The target is a transcriptional regulator from Burkholderia, possibly just one domain of it.

Target sequence: MDLRTYLDAERGRLVKLASAISAHASDISAWANKKRPVPVPFGWPIERATSGSVTRIDLFPHDVIRDVWPELAQQKEIA

Starting nanobody, numbered sequentially like the target: QVQLVESGGGSVQAGGSLRLSCAASGNSEYLFIMGWFRQGPGKEREGVASIETFRGSTYYTDSVKGRFTISQDNAKNTIYLQMNSLKPEDTAMYFCAGVYAMAPDPLSVSGYKYWGRGTQVTVSS

In silico complex, binder last:
């Protein structure tokens, strides 16, 4: 699911995620509202902290995924 | 695809100043680190300066510290290199580069995937 949908599904998710990935809540809100792009180093931490609810494929365009995590781009192609 | 276009190169006398610009397009807003590299006559391409786009951390090769300043305008996906107190040994083709993931060495050529075509800087004595 996209990051905004994840945050809106349950009260307190923004504060929890901020703590889990060592980011400011205002930055996460800006990412969720597409005001600023998610920095690539936060991709795996967000996926891990959300237990896979928000994946790196949800967070980044295909050419970013292909460049940084080529195995993820191949998984979608195979499936 | 990411495209990087340098501008601002030219000829100046020693002691002069130039400001280089690198405009990025495509999915360039996801670039984690961008930098300037240069290649002088008969030399290998070397890192000059780089900047992490999220935190703004900067890195410089020793020969340019105190003379060159890298900066960014995130709203325009553009980085700049202010070059002051230029020396003849700064003469080179200057390249803009970028990558989505941090390289182990932010000044290493091998850490960067996307490259501009370069802009020539010539410093005469």
């Amino acid at each position: 699911m996209d990051l905004r949908t994840y945050l809106d599904a349950e009260r307190g998710r923004l504060v929890k995620l901020a703590s889990a990935i060592s980011a400011h809540a205002s930055d996460i809100s800006a990412w969720a509202n597409k005001k600023r792009p998610v920095p690539v180093p936060f991709g795996w931490p967000i996926e891990r902290a959300t237990s896979g609810s928000v994946t790196r494929i949800d967070l980044f365009p295909h050419d970013v995924i292909r460049d940084v995590w080529p195995e993820l781009a191949q998984q979608k192609e195979i499936a | 695809q990411v495209q990087l276009v340098e501008s601002g190169g030219g000829s100046v006398q020693a002691g002069g100043s130039l400001r280089l610009s690198c405009a990025a397009s495509g999915n360039s807003e996801y670039l984690f680190i961008m930098g300037w590299f240069r290649q002088g006559p008969g030399k290998e391409r070397e890192g000059v300066a780089s900047i992490e786009t999220f935190r703004g951390s900067t890195y410089y090769t020793d020969s340019v510290k105190g003379r060159f300043t890298i900066s960014q305008d995130n709203a325009k996906n553009t980085i700049y290199l202010q070059m002051n107190s230029l020396k003849p040994e700064d003469t080179a083709m200057y390249f803009c580069a970028g990558v989505y993931a941090m390289a182990p060495d932010p000044l290493s050529v091998s850490g960067y995937k996307y490259w501009g075509r370069g802009t020539q800087v010539t410093v005469s004595s």

All structures and binding effects here are predicted by computation, and none should be taken as a laboratory result.

Round 1 makes the replacement F54Y in the binder's CDR2, and the design ranks about level with the start. F54 lies against the target's W31, P39 and F42. Tyrosine keeps those contacts and also hydrogen-bonds to the target's D27. The ring is probably what matters here, with the new bond only repaying the cost of taking polar groups out of water. The starting design remains the template, the best design so far on which each round builds.

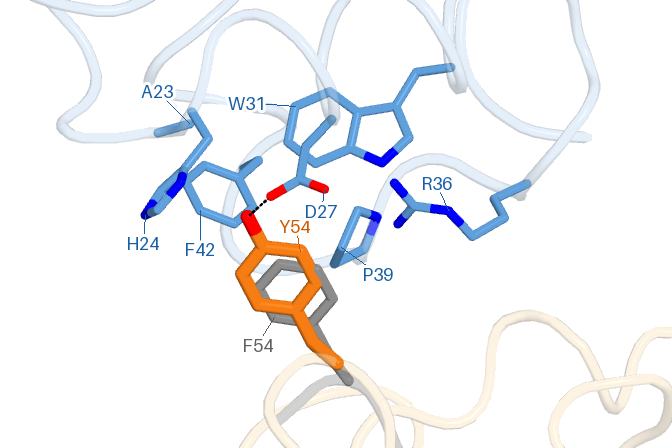
F54Y near the target's D27, W31, P39 and F42, with the old side chain gray, the new one orange and target residues blue. Only one of the repeated predictions is pictured each time, with dashes for its possible hydrogen bonds; only those that persist from model to model count as bonds in the text.

Round 2 tries E29M/Y100R/K113A, which is predicted to destabilize the complex. In the template, CDR1's E29 rests on the target's P37. In CDR3, Y100 covers the target's V64, D67 and V68, and K113 forms a salt bridge with D67. The variant has no reliable modelled pose. Losing the ring or the salt bridge could be responsible, but this round cannot separate the replacements, and all are dropped.

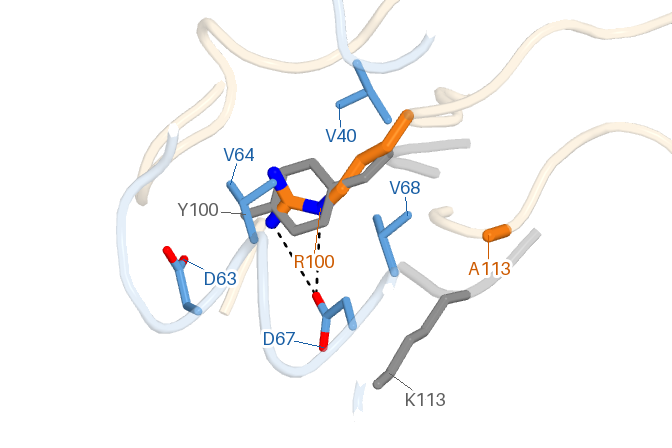
Y100R and K113A with the target's V40, D63, V64, D67 and V68.

In round 3, E29Y/A101D/Y114H leaves the ranking essentially unchanged. The binder's Y29 lies against the target's R36 and P37 and hydrogen-bonds to the R36 backbone. In CDR3, D101 reaches the target's V40, where alanine had no lasting contact, and M102 meets the target's P41. However, H114 only grazes the target's D67, to which Y114 made a hydrogen bond. Gains and losses may cancel, and the template stays.

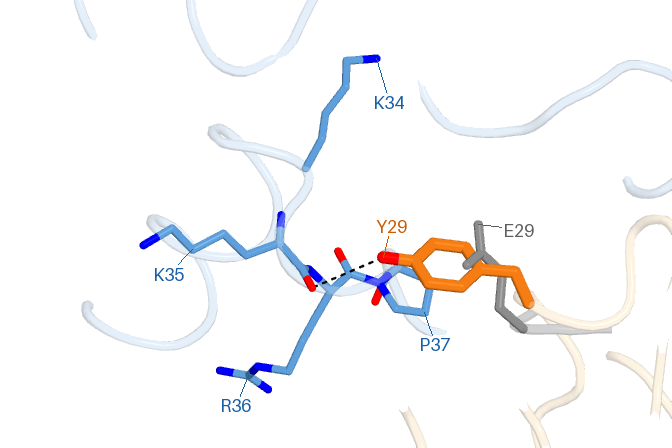
E29Y beside the target's K34, K35, R36 and P37.

Round 4, V109P in CDR3, is predicted to be about neutral. Neither valine nor proline holds a contact with the target. Proline restricts the backbone, which this part of the loop appears to tolerate without benefit, so V109 is retained.

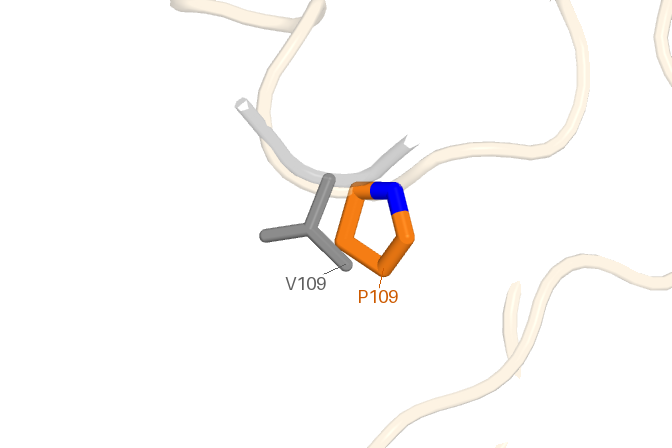
V109P, with no target residue close enough to draw.

Round 5 combines A101P/P104G/G111A, and the design ranks lower. None of these CDR3 positions has a persistent target contact in the template, yet the variant cannot be placed on the target with confidence. Proline and glycine strongly influence which shapes a backbone can take, so moving them around may disturb the loop that presents Y100 and K113. The set is discarded.

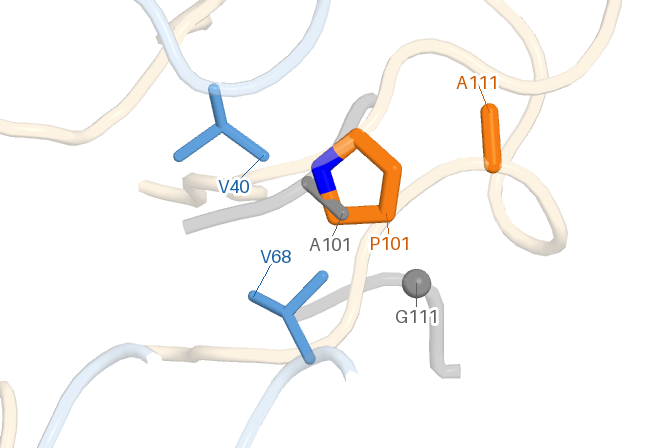
A101P and G111A with the target's V40 and V68.

Round 6 tests K113A alone, with no clear predicted gain or loss. The salt bridge to the target's D67 disappears, and alanine offers nothing in its place. Salt bridges near a protein surface often contribute little because water competes for both partners. The result suggests that round 2's loss involved its other replacements. The template keeps K113.

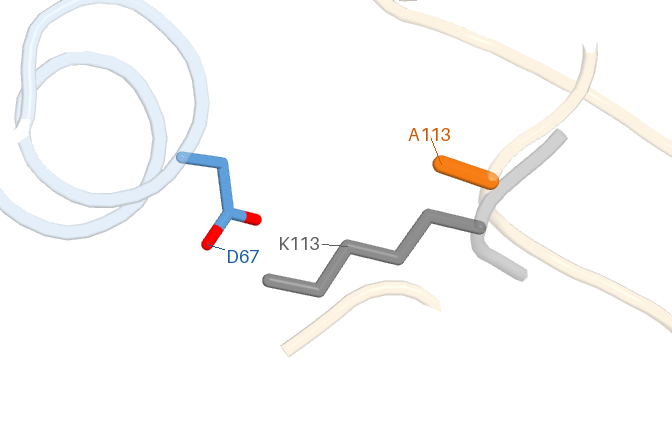
K113A next to the target's D67.

Round 7 introduces Y100D, a large predicted loss. The binder's tyrosine spans the target's V64, D67 and V68, while the aspartate variant yields no dependable pose. A short, charged side chain would leave the valines uncovered and bring negative charge close to D67. Round 2 also put a charge here, and both results fit a need for a broad, mostly nonpolar surface. Y100 stays.

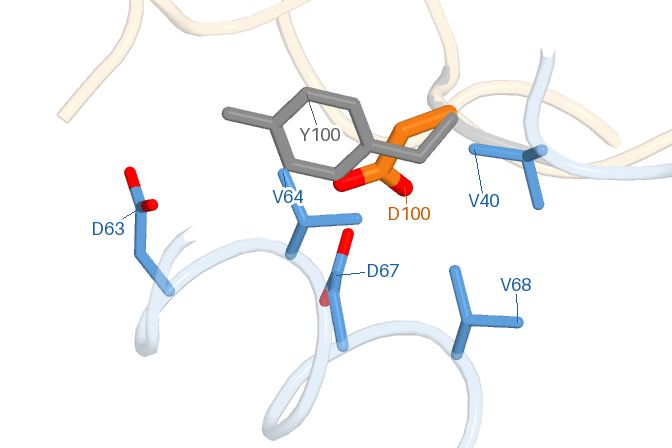
Y100D laid onto the template's pose, with the target's V40, D63, V64, D67 and V68.

In round 8, A101T is predicted to stabilize the complex. Neither residue makes a consistent contact with the target, so contacts do not explain the gain. Threonine's branched, polar side chain might help set the shape of CDR3 right beside Y100. This design becomes the template.

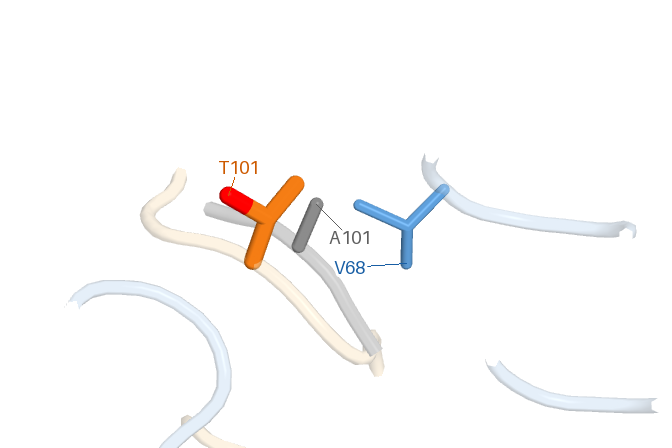
A101T near the target's V68.

Round 9 adds A103V, and the design ranks higher. Position 103 has no regular target contact before or after, but its CDR3 neighbour M102 now rests against the target's P41. The bulkier valine may act indirectly, by favoring a loop shape that suits the target. V103 joins T101 in the template.

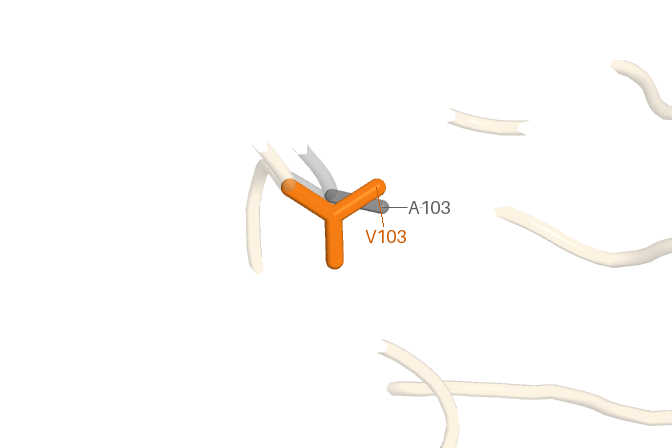
A103V, with no target residue near enough to show.

With I33L in round 10, the ranking hardly moves. This CDR1 position makes no sustained contact with the target as either isoleucine or leucine. Elsewhere, the binder's M102 loses its hold on the target's P41, which suggests that this contact is not worth much by itself. The replacement is not adopted.

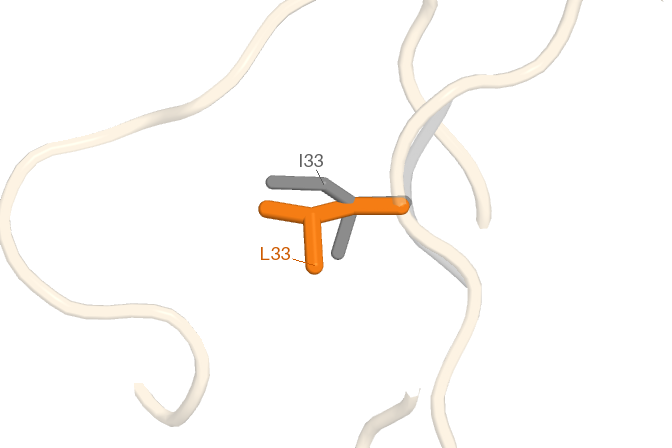
I33L, with no target residue within drawing range.

Round 11 brings Y30L/F54Y/M102K, a predicted loss. In CDR1, Y30 touches the target's P37, F60, P61 and V64, whereas leucine reaches only P37. Binder Y54 again hydrogen-bonds to target D27, and K102 meets target P41 as methionine did. CDR1's other contacts change too: S28 takes over from N27 at the target's P61 and D63, and E29 leaves P37. Since F54Y was neutral in round 1, the lost ring at 30 is a reasonable suspect, though M102K cannot be excluded. The template is unchanged.

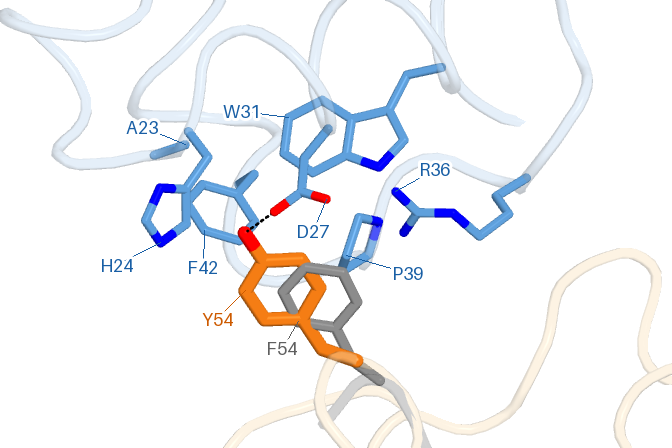
F54Y with the target's A23, H24, D27, W31, R36, P39 and F42.

Round 12 makes E29P/I33L/R55G, which is predicted to stabilize the complex. P29 gives up glutamate's contact with the target's P37, L33 still has no steady partner, and CDR2's G55 loses arginine's faint contact with the target's H24 and D27. The new contacts arise elsewhere: the binder's S28 hydrogen-bonds to target D63, and Y100 extends to target V40. Meanwhile, binder N27 leaves target P61, and Y30 leaves F60 and P61.

Proline may stiffen CDR1 and glycine may relax CDR2 beside F54, but neither is tested alone, and I33L was neutral by itself. All three replacements enter the template.

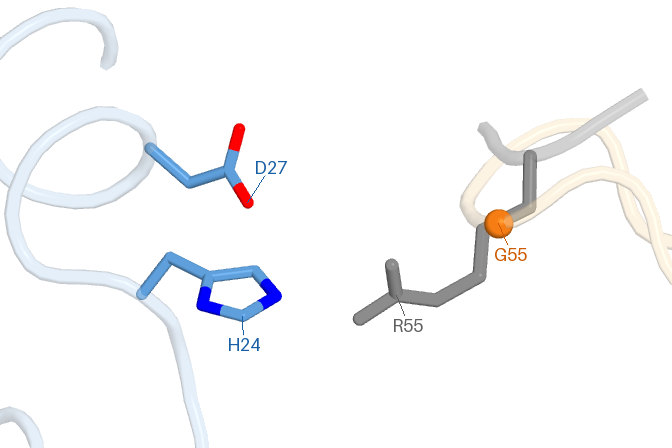
R55G beside the target's H24 and D27.

Round 13 tries F32M in CDR1, and the design ranks far lower. F32 sits against the target's P41. Methionine touches both V40 and P41, but the binder's pose shifts. Its Q1 backbone bonds to target D63, N27 regains P61 and Y30 regains F60, while S28 loses its bond to D63 and F54 loses the target's D27 and W31. A rigid ring against proline seems to position the binder in a way a flexible chain cannot. F32 is kept.

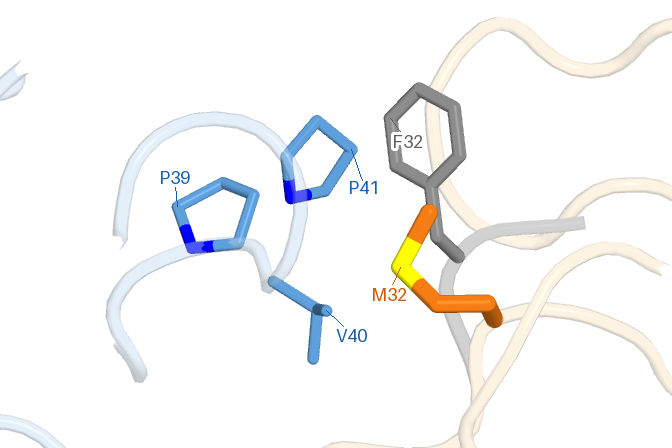
F32M with the target's P39, V40 and P41.

In round 14, Y30D is predicted to destabilize the complex severely. The binder's Y30 now lies along the target's P37 and P39, and with aspartate there is no trustworthy pose. Proline rings pair well with aromatic faces and offer nothing to balance a charge, which probably explains the loss. The replacement is dropped.

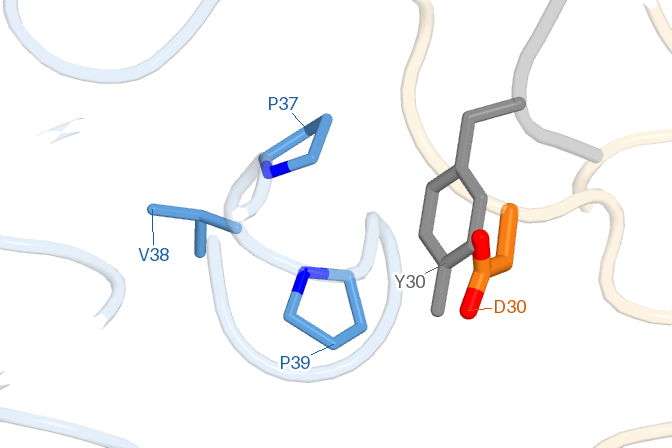
Y30D with the target's P37, V38 and P39.

Round 15 puts Y30M at the same position, for a large predicted loss. Again no convincing pose emerges. Methionine is hydrophobic and fairly long, so those properties alone seem insufficient against the target's P37 and P39. Together with aspartate and the leucine in round 11, this points to tyrosine's flat ring, although no other aromatic is tried. Y30 remains.

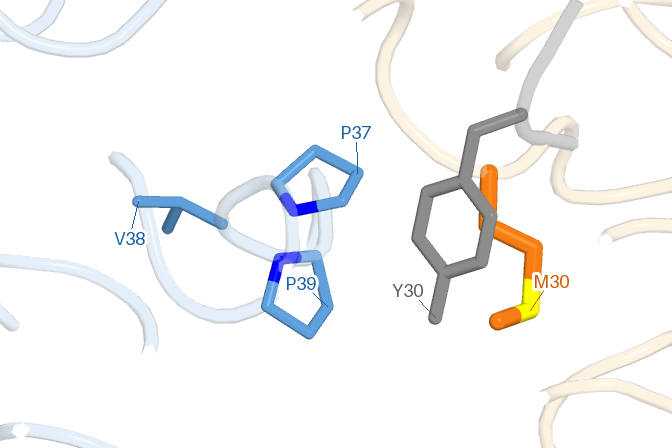
Y30M alongside the target's P37, V38 and P39.

Round 16 reverses a charge with K113D, and the design falls far below the template. The binder's lysine both lies against the target's D67 and forms a salt bridge with it, while the variant's pose is uncertain. Because alanine was tolerated on the starting design, repulsion between the aspartates is a likelier cause than the missing bridge alone. K113 stays.

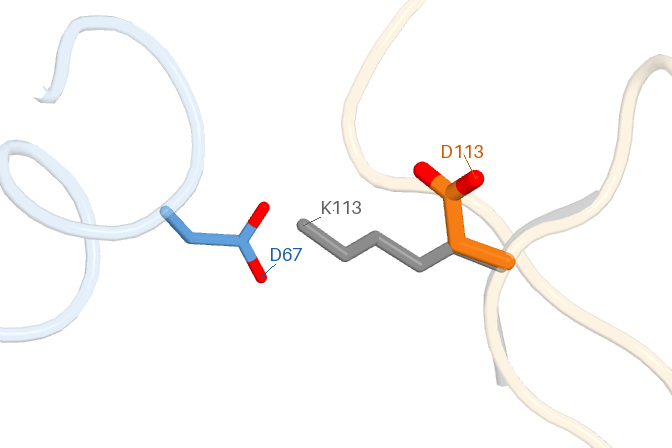
K113D laid onto the template's pose, next to the target's D67.

Round 17, N27R in CDR1, ranks lower. The binder's asparagine sits against the target's D63 and hydrogen-bonds to it. Arginine has the complementary charge but only brushes D63, and a new contact between binder F32 and target P39 does not make up the difference. The longer side chain may simply overshoot its partner. The template keeps N27.

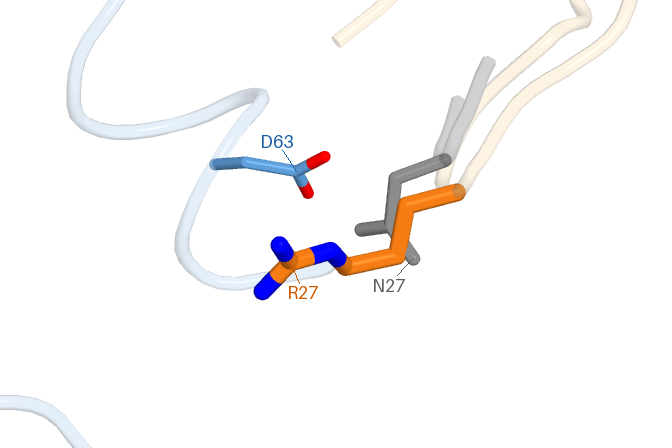
N27R near the target's D63.

Round 18 makes T101V, which is predicted to destabilize the complex substantially. The binder's threonine skims the target's V40 and V68, and valine is just as lightly engaged, with V40 and P41. Elsewhere, binder Y30 regains the target's F60, P61 and V64, but N27 and K113 fit less closely against D63 and D67, respectively, and S28 loses its bond to D63. Valine has nearly threonine's shape without the hydroxyl, so that group may help organize the loop, though the direct contacts do not show how. T101 stays.

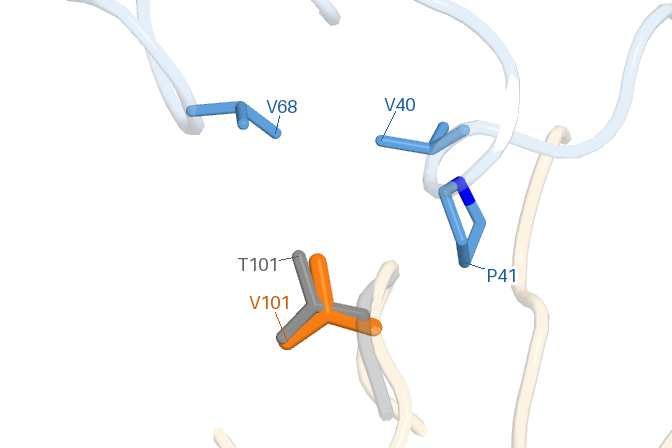
T101V with the target's V40, P41 and V68.

The best design overall is the round 12 template, carrying E29P/I33L/R55G/A101T/A103V. It ranks far higher than the start, and its interface is predicted with confidence.

Final sequence: QVQLVESGGGSVQAGGSLRLSCAASGNSPYLFLMGWFRQGPGKEREGVASIETFGGSTYYTDSVKGRFTISQDNAKNTIYLQMNSLKPEDTAMYFCAGVYTMVPDPLSVSGYKYWGRGTQVTVSS

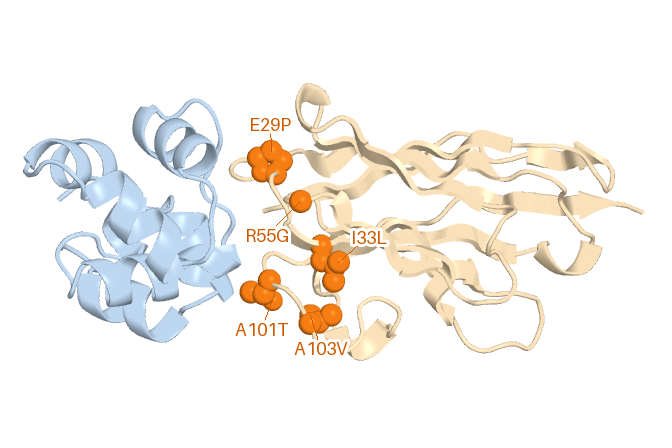
The final complex, with the target pale blue, the binder pale orange and side chains that differ from the start as orange spheres.

For this target, the predictions favor aromatic rings over its proline-rich and nonpolar surfaces. The binder's Y30 covers the target's P37 and P39, F32 meets P41, and Y100 spans V40, V64, D67 and V68. At binder position 54, phenylalanine and tyrosine do about equally well against the target's D27, W31, P39 and F42.

The target's acidic residues call for well-placed polar partners: the binder's N27 and S28 for D63, and K113 and Y114 for D67. The lysine's salt bridge appears optional, at least in the starting design. Around these anchors, the predictions favor T101, V103 and the P29/L33/G55 combination, which make little or no direct contact and may work by shaping the loops.

The changes to avoid, on these predictions, are methionine in place of the ring at binder positions 30 or 32, aspartate at 30, 100 or 113, arginine at 27 and valine at 101. Rearranging CDR3's prolines and glycines also looks risky. Extra contacts alone are a poor guide, since several variants gain them without ranking any higher.